The target is a probable inosine/xanthosine triphosphatase from Thermoprotei.

Target sequence: MFVAIGSTNKAKVEAVKEALKIIGLNADVISVNVESGVSSQPFCHETFVGAKNRAYNALNATNADIGIGIEGGICYYENKYLAFAVVYAANKEGLENFSFSMAFSLPYSMVKHILEGRELGEATDLIFSTKDSKQHEGAIGYLTKVITRKELYIQPVIAALYPFYNKIE

Starting binder: MSLAERVLELGGRLVEAAERGDTDAFARTSRQLMQAVRDSGTTDKRIHIRARMIRQSAGDNPEAERLISETAEIAAEQ

Backbone model:
């Protein structure tokens, strides 16, 4: 079985591999860079659209049995800007599902950079004086000091995939 | 009408539509806001990002009102 993820981001690819291991699904993972069709800093529903597009673009660009998209975004809820990700999964037979990561609040210093036109990864790099944080720890890792970006994605990948290995009518 | 004036008008209509739960009016006004930003020709990221956030954030939120005001202020500087 082949599972394609519509990203080359290391944390996302490794999270898919770990999720498949936890599920006990014997699959080879194909990493492919695909278009999201949305802004590089999605807001709210744009995040869902991006994840769905990546899943289908990965599925269609490969001979994979399942395509997966993971898209990070932010949204305003209850006087806070929350960062989160959407995970979307689809096969060629019309089965599809999605899930959300945990959402976590951003300090206003990060939000200020985003409102000035920076992506969340760029805002993280500036606040923590680092480079390429979106390929490594991400905002969650630098803010919590204990939750890795890979860990952020494992549970929502499992939750998105359950209809493909646990069929319930 | 200037972009600043369009943003204030359309932003106010978005807030009102959201407060009364009028999803059709919200959807129409959201498209009009994004079209007004495109038609202005502005490349200012501060305007584009705020307009997108207003569209996504629903209108009885004090933050949406602040974003509307900020967008109009930035547009007036153009």
């Amino acid at each position: 079985m082949f599972v394609a993820i519509g990203s080359t981001n290391k944390a996302k690819v490794e999270a898919v591999k770990e999720a498949l291991k936890i599920i006990g699904l014997n699959a080879d993972v194909i990493s492919v860079n695909v278009e999201s069709g949305v802004s590089s800093q999605p807001f709210c529903h744009e995040t869902f659209v991006g994840a769905k597009n990546r899943a289908y673009n990965a599925l269609n660009a490969t001979n994979a049995d399942i395509g997966i998209g993971i898209e990070g975004g932010i949204c305003y809820y209850e006087n806070k800007y929350l960062a989160f990700a959407v995970v979307y999964a689809a096969n060629k037979e019309g089965l599809e599902n999605f899930s959300f990561s945990m959402a976590f609040s951003l300090p206003y210093s990060m939000v200020k950079h985003i409102l000035e036109g920076r992506e969340l990864g760029e805002a993280t790099d500036l606040i923590f004086s680092t480079k390429d944080s979106k390929q490594h720890e991400g905002a969650i890792g630098y803010l919590t000091k204990v939750i890795t970006r890979k860990e952020l994605y494992i549970q929502p990948v499992i939750a998105a995939l359950y209809p493909f290995y646990n069929k319930i009518e | 009408m200037s972009l600043a004036e369009r943003v204030l008008e359309l932003g106010g209509r978005l807030v009102e539509a959201a407060e009364r739960g009028d999803t059709d009016a919200f959807a129409r006004t959201s498209r009009q806001l994004m079209q007004a930003v495109r038609d202005s020709g502005t490349t200012d990221k501060r305007i584009h990002i705020r307009a997108r956030m207003i569209r996504q954030s629903a209108g009885d939120n004090p933050e949406a009102e602040r974003l509307i005001s900020e967008t109009a202020e930035i547009a007036a500087e153009q």

All structures and binding effects here are computed by a model, not measured.

The first mutation, R52H, replaces a long, positive arginine in the binder's helix 3 with a compact ring. The starting design, our current lead, cannot be placed reliably on the target, so the contacts of R52 are unknown. The predicted call is weaker binding. The variant has no dependable pose either, so the structure offers no explanation.

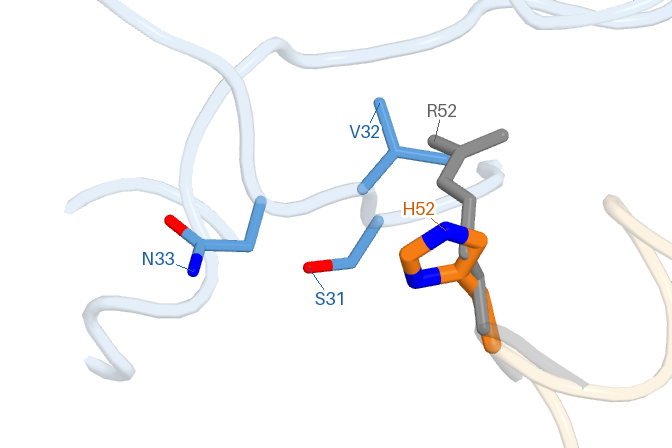
R52H near target S31, V32 and N33, with the old binder laid onto the new pose, the old side chain gray, the new one orange and target residues blue. In every panel, a dashed line is a polar contact in that particular model; some don't hold up in repeat predictions, and the text doesn't count them.

R52Q puts a neutral, polar amide at the same position. Compared with the current lead, its predicted binding is about equivalent. The pose stays uncertain, and the arginine is kept.

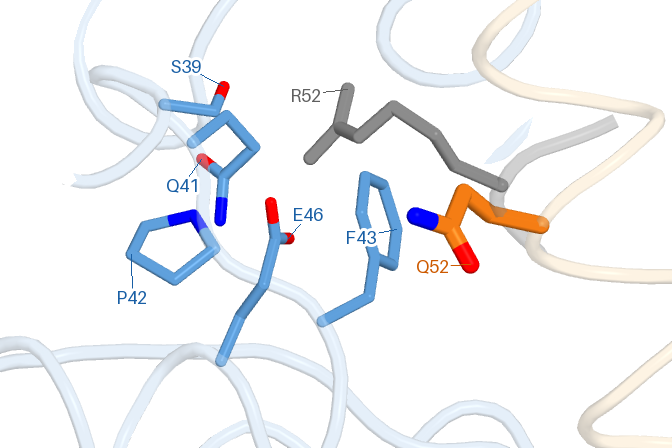
R52Q with target S39, Q41, F43 and E46.

K45L trades a helix 3 lysine, whose partners are likewise unknown, for a hydrophobic leucine. The thing to know is that it weakens the modelled interaction. No trustworthy interface emerges to show why.

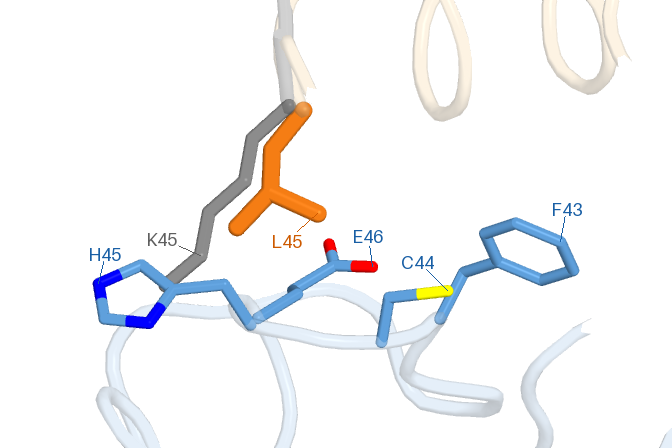
K45L near target F43, C44, H45 and E46, with the old binder laid onto the new pose.

Q56K adds a positive charge further along helix 3, replacing a glutamine with no assignable contacts. The computed call is weakened binding, and the binder's placement remains unresolved.

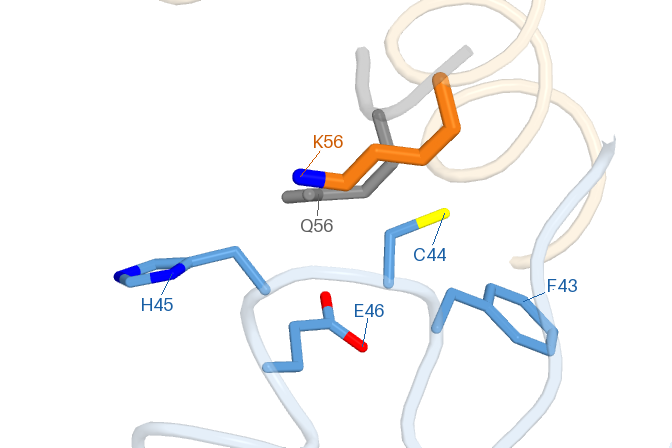
Q56K with target F43, C44, H45 and E46.

R52Y returns to binder position 52 with a broad aromatic side chain. Set against the current lead, it is predicted to bind worse. Both rings tried here fare worse than arginine or glutamine, which may mean the position prefers a flexible polar chain, though without a pose that is tentative.

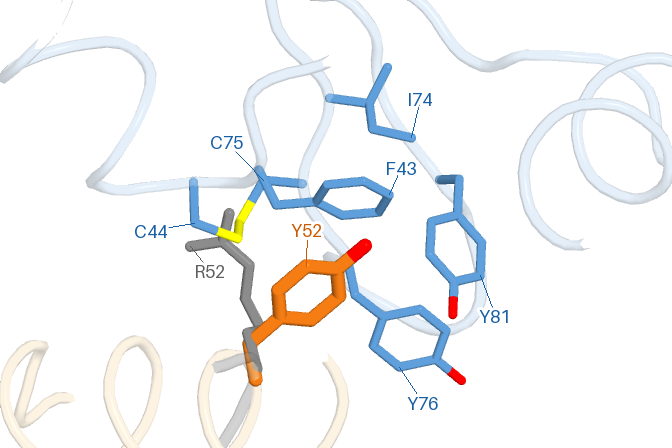
R52Y near target F43, C44, Y76 and Y81, with the old binder laid onto the new pose.

L67F enlarges a leucine in the binder's helix 4, again with no known partners. This mutation is expected to weaken the interaction. Phenylalanine keeps the hydrophobic character but changes the shape, and the uncertain docking cannot tell us whether that matters.

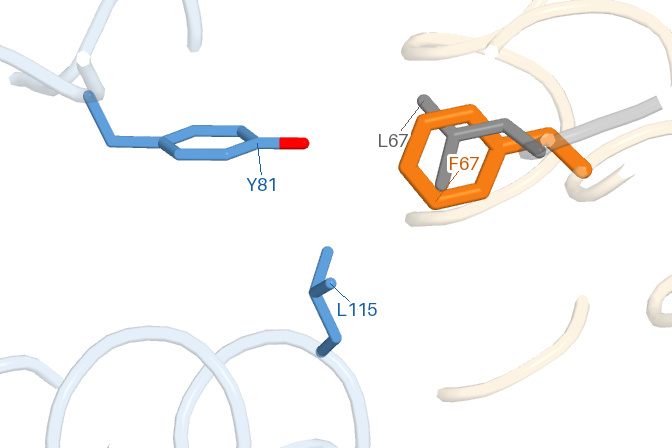
L67F with target Y81 and L115.

E63V, also in helix 4, swaps an acidic side chain of unknown role for a short, branched hydrocarbon. The prediction is weaker binding, still without a settled pose. Valine suits helices less well than glutamate and has no side-chain hydrogen bonding; either could contribute.

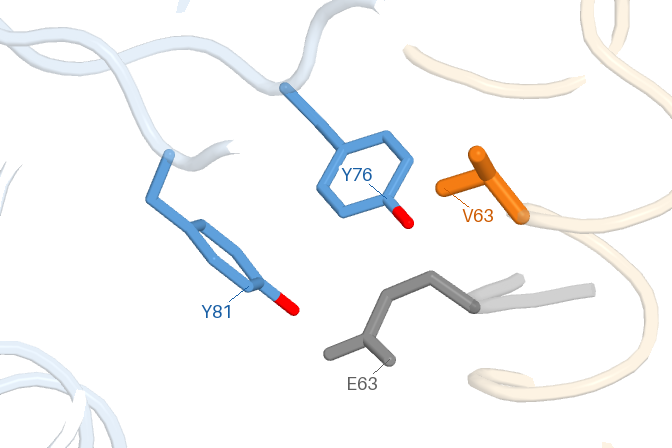
E63V with target Y76 and Y81.

R46L removes a positive charge from helix 3, where the arginine's contacts cannot be read. Its modelled binding is judged worse than the current lead's. There is again no reliable geometry to interpret.

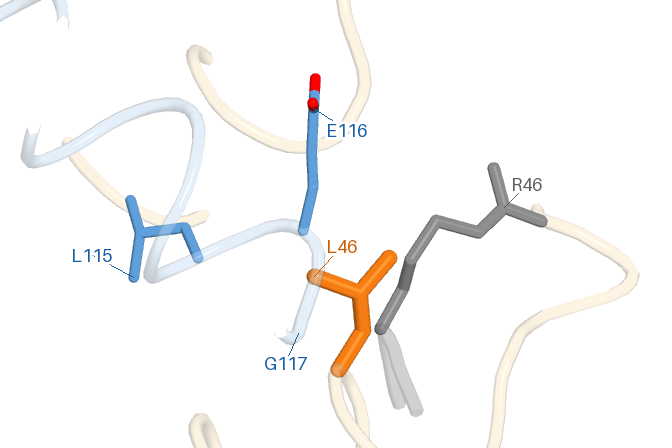
R46L with target L115, E116 and G117.

I49L changes only the branching of a helix 3 side chain whose neighbours on the target are undetermined. It weakens the predicted interaction, for reasons the unresolved pose does not reveal.

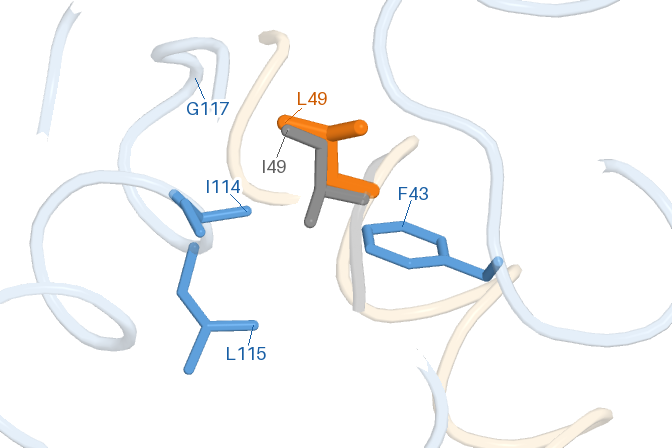
I49L with target F43, I114, L115 and G117.

S57V replaces a small polar serine in helix 3, also without established contacts, with valine. The predicted call is improved binding, and this variant becomes the current lead. The binder now has a credible pose, with V57 resting against target Y76. A compact hydrophobic group probably suits that aromatic surface better than a hydroxyl, which is costly to take out of water.

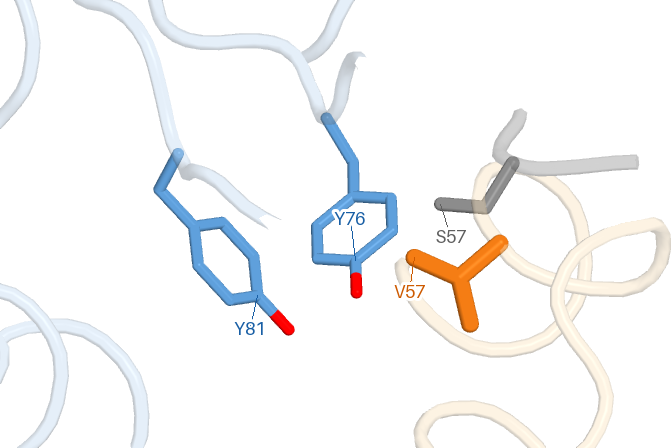
S57V with target Y76 and Y81.

A75V, made with V57 retained, enlarges a helix 4 alanine that has no consistent contact with the target. Against the current lead, computed binding is about the same, so the mutation is dropped. V75 does not engage the target either. Elsewhere, binder D60 stops packing against target Y76, at no evident net cost.

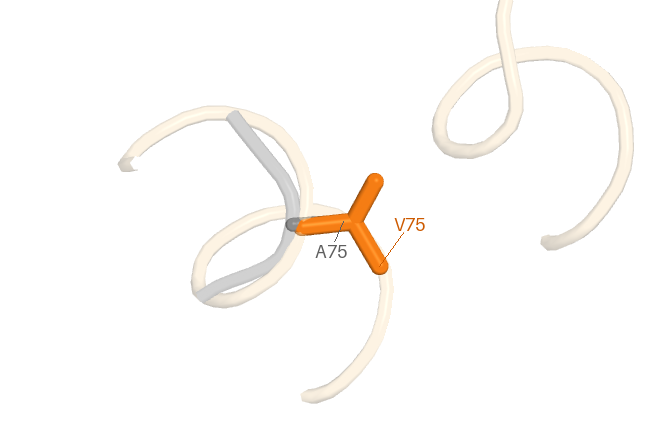
A75V, with no target residue close enough to draw.

D60F alters a binder loop aspartate that both hydrogen bonds to target Y76 and lies against it. The effect is a weaker predicted interaction. F60 still touches the tyrosine, but the hydrogen bond is gone, suggesting that a larger nonpolar surface does not repay the loss of that polar contact.

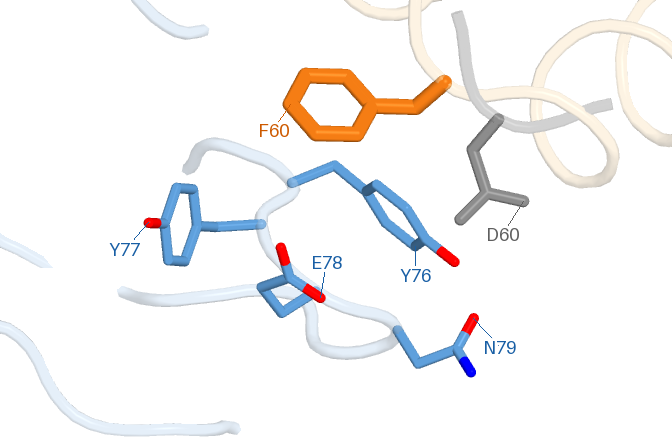
D60F with target Y76, Y77, E78 and N79.

R46M replaces the helix 3 arginine that, in the current lead, leans on target E116. The call is far weaker predicted binding, and the binder can no longer be docked with confidence. Methionine is long but uncharged. Since leucine also fared worse here, positive charge near the target glutamate is plausibly what counts.

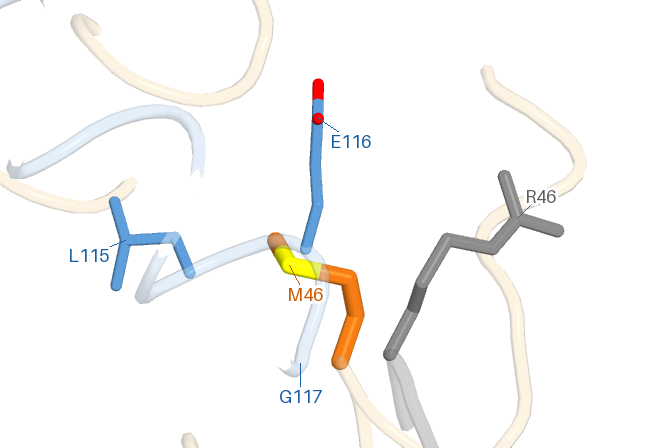
R46M with target L115, E116 and G117.

Q56Y changes a helix 3 glutamine that touches target C44. Weighed against the current lead, it is predicted to bind better and is carried forward. Y56 keeps the contact with C44 and adds target F43. Its ring likely covers this nonpolar patch more fully than glutamine does, offering a flat surface that the earlier lysine also lacked.

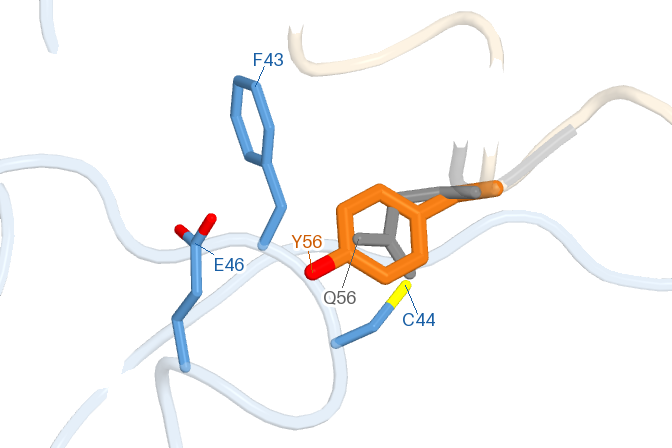
Q56Y with target F43, C44 and E46.

N61E puts a negative charge at the start of helix 4, where the asparagine makes no lasting target contact. It strengthens the modelled interaction and joins the current lead. E61 has no steady partner either, so contacts do not explain the gain. Glutamate often stabilizes the first turn of a helix, which is one possible indirect cause.

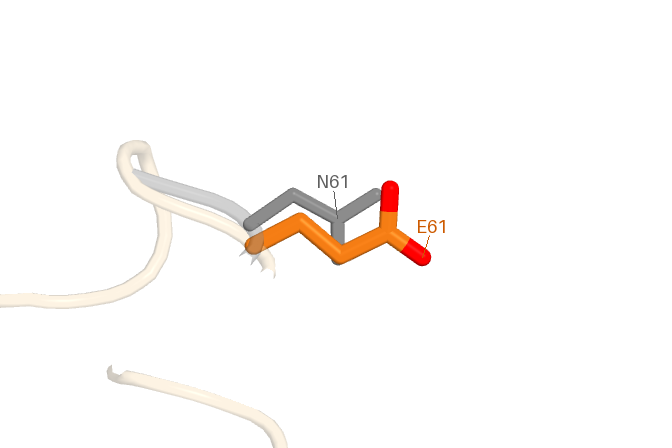
N61E, with no target residue near enough to show.

I49A trims a helix 3 isoleucine that sits against target F43 and L115. The computed call is improved binding, and the alanine is kept. A49 touches only L115, and binder K45 also loses its contact with target G117. With leucine worse earlier, a small side chain may let the helix seat more comfortably, or alanine may simply steady the helix. Fewer contacts need not mean a poorer design.

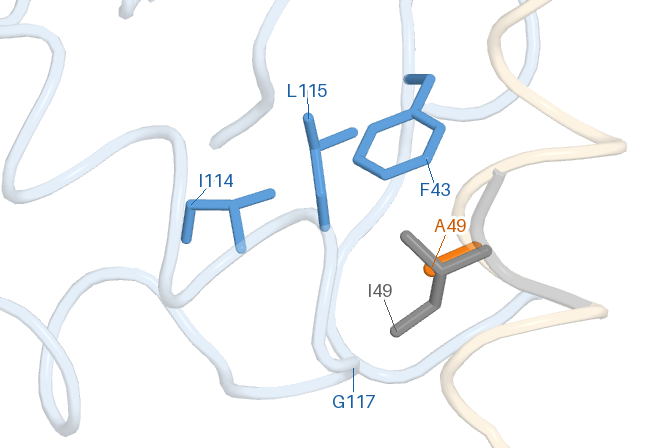
I49A with target F43, I114, L115 and G117.

V57L lengthens the helix 3 valine, which now nestles against target Y76 and Y81. Relative to the current lead, its predicted binding is far worse. L57 keeps Y76 but loses Y81, while binder Y56 picks up target E46. Taken with the original serine, this suggests a site that needs valine's compact shape as well as its hydrophobicity.

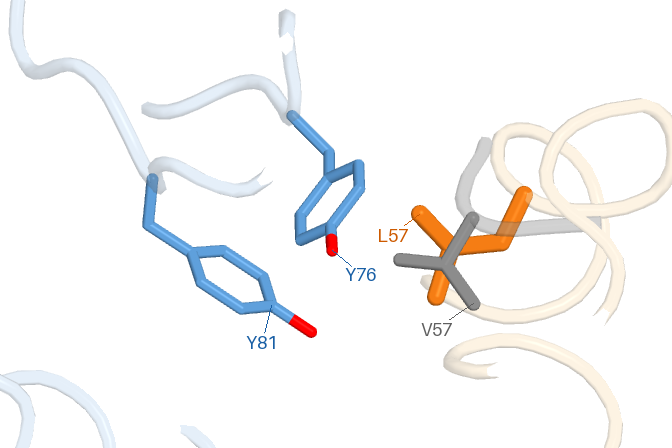
V57L with target Y76 and Y81.

M53Y replaces a helix 3 methionine that reaches target F43, Y81 and L115. The thing to know is that it greatly weakens the expected interaction. Y53 meets the same residues, so the partners alone do not explain the drop. A flexible methionine may mould itself to a space that a rigid, hydroxyl-bearing ring fits poorly.

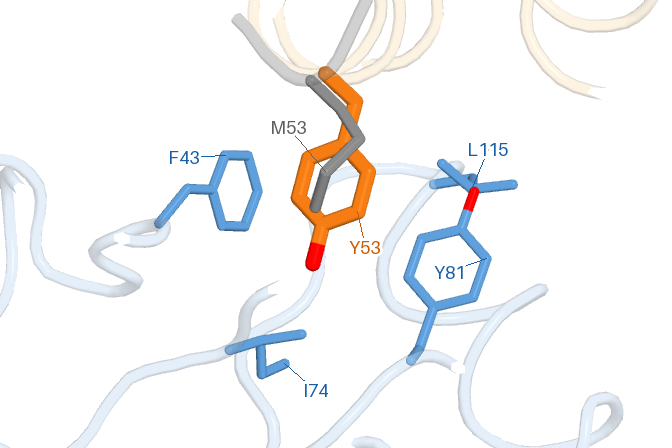
M53Y with target F43, I74, Y81 and L115.

The best design overall is I49A+Q56Y+S57V+N61E. It has a confidently modelled interface and is predicted to bind far better than the start.

Final binder: MSLAERVLELGGRLVEAAERGDTDAFARTSRQLMQAVRDSGTTDKRIHARARMIRYVAGDEPEAERLISETAEIAAEQ

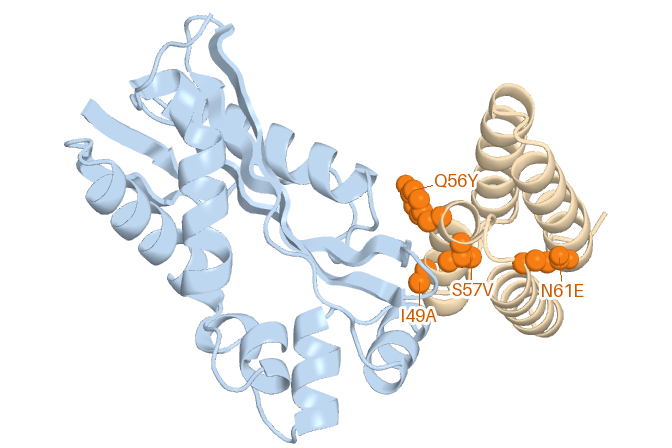
The whole final complex, with the target pale blue, the binder pale orange and side chains that differ from the start as orange spheres.

Against this target, the predictions favor a closely fitted nonpolar face on the binder's helix 3. That means a small A49 against target L115, a flexible M53 among target F43, Y81 and L115, an aromatic Y56 over target F43 and C44, and a compact V57 against target Y76 and Y81. From helix 4, L67 adds an aliphatic contact with target L115.

Around that face, they favor polar and charged side chains. Binder R46 lies against target E116, while D60 and E63 hydrogen bond to target Y76 and Y81 respectively. Binder R52 forms a salt bridge with target E46 and hydrogen bonds to target S39 and the Q41 backbone, although glutamine did about as well in the starting design. Other modelled contacts are untested by mutation: binder R50 pairs with target E116 and the L115 backbone, binder R55 with target E46, and binder R66 with target Y108. Away from the interface, glutamate is preferred to asparagine at binder position 61.

The predictions argue most strongly against enlarging the binder's V57 to leucine or M53 to tyrosine, and against making R46 hydrophobic. They also disfavor trading the acids at 60 and 63 for nonpolar groups, or placing rings at 52 and 67, though the evidence at 52, 63 and 67 comes from variants without a reliable pose.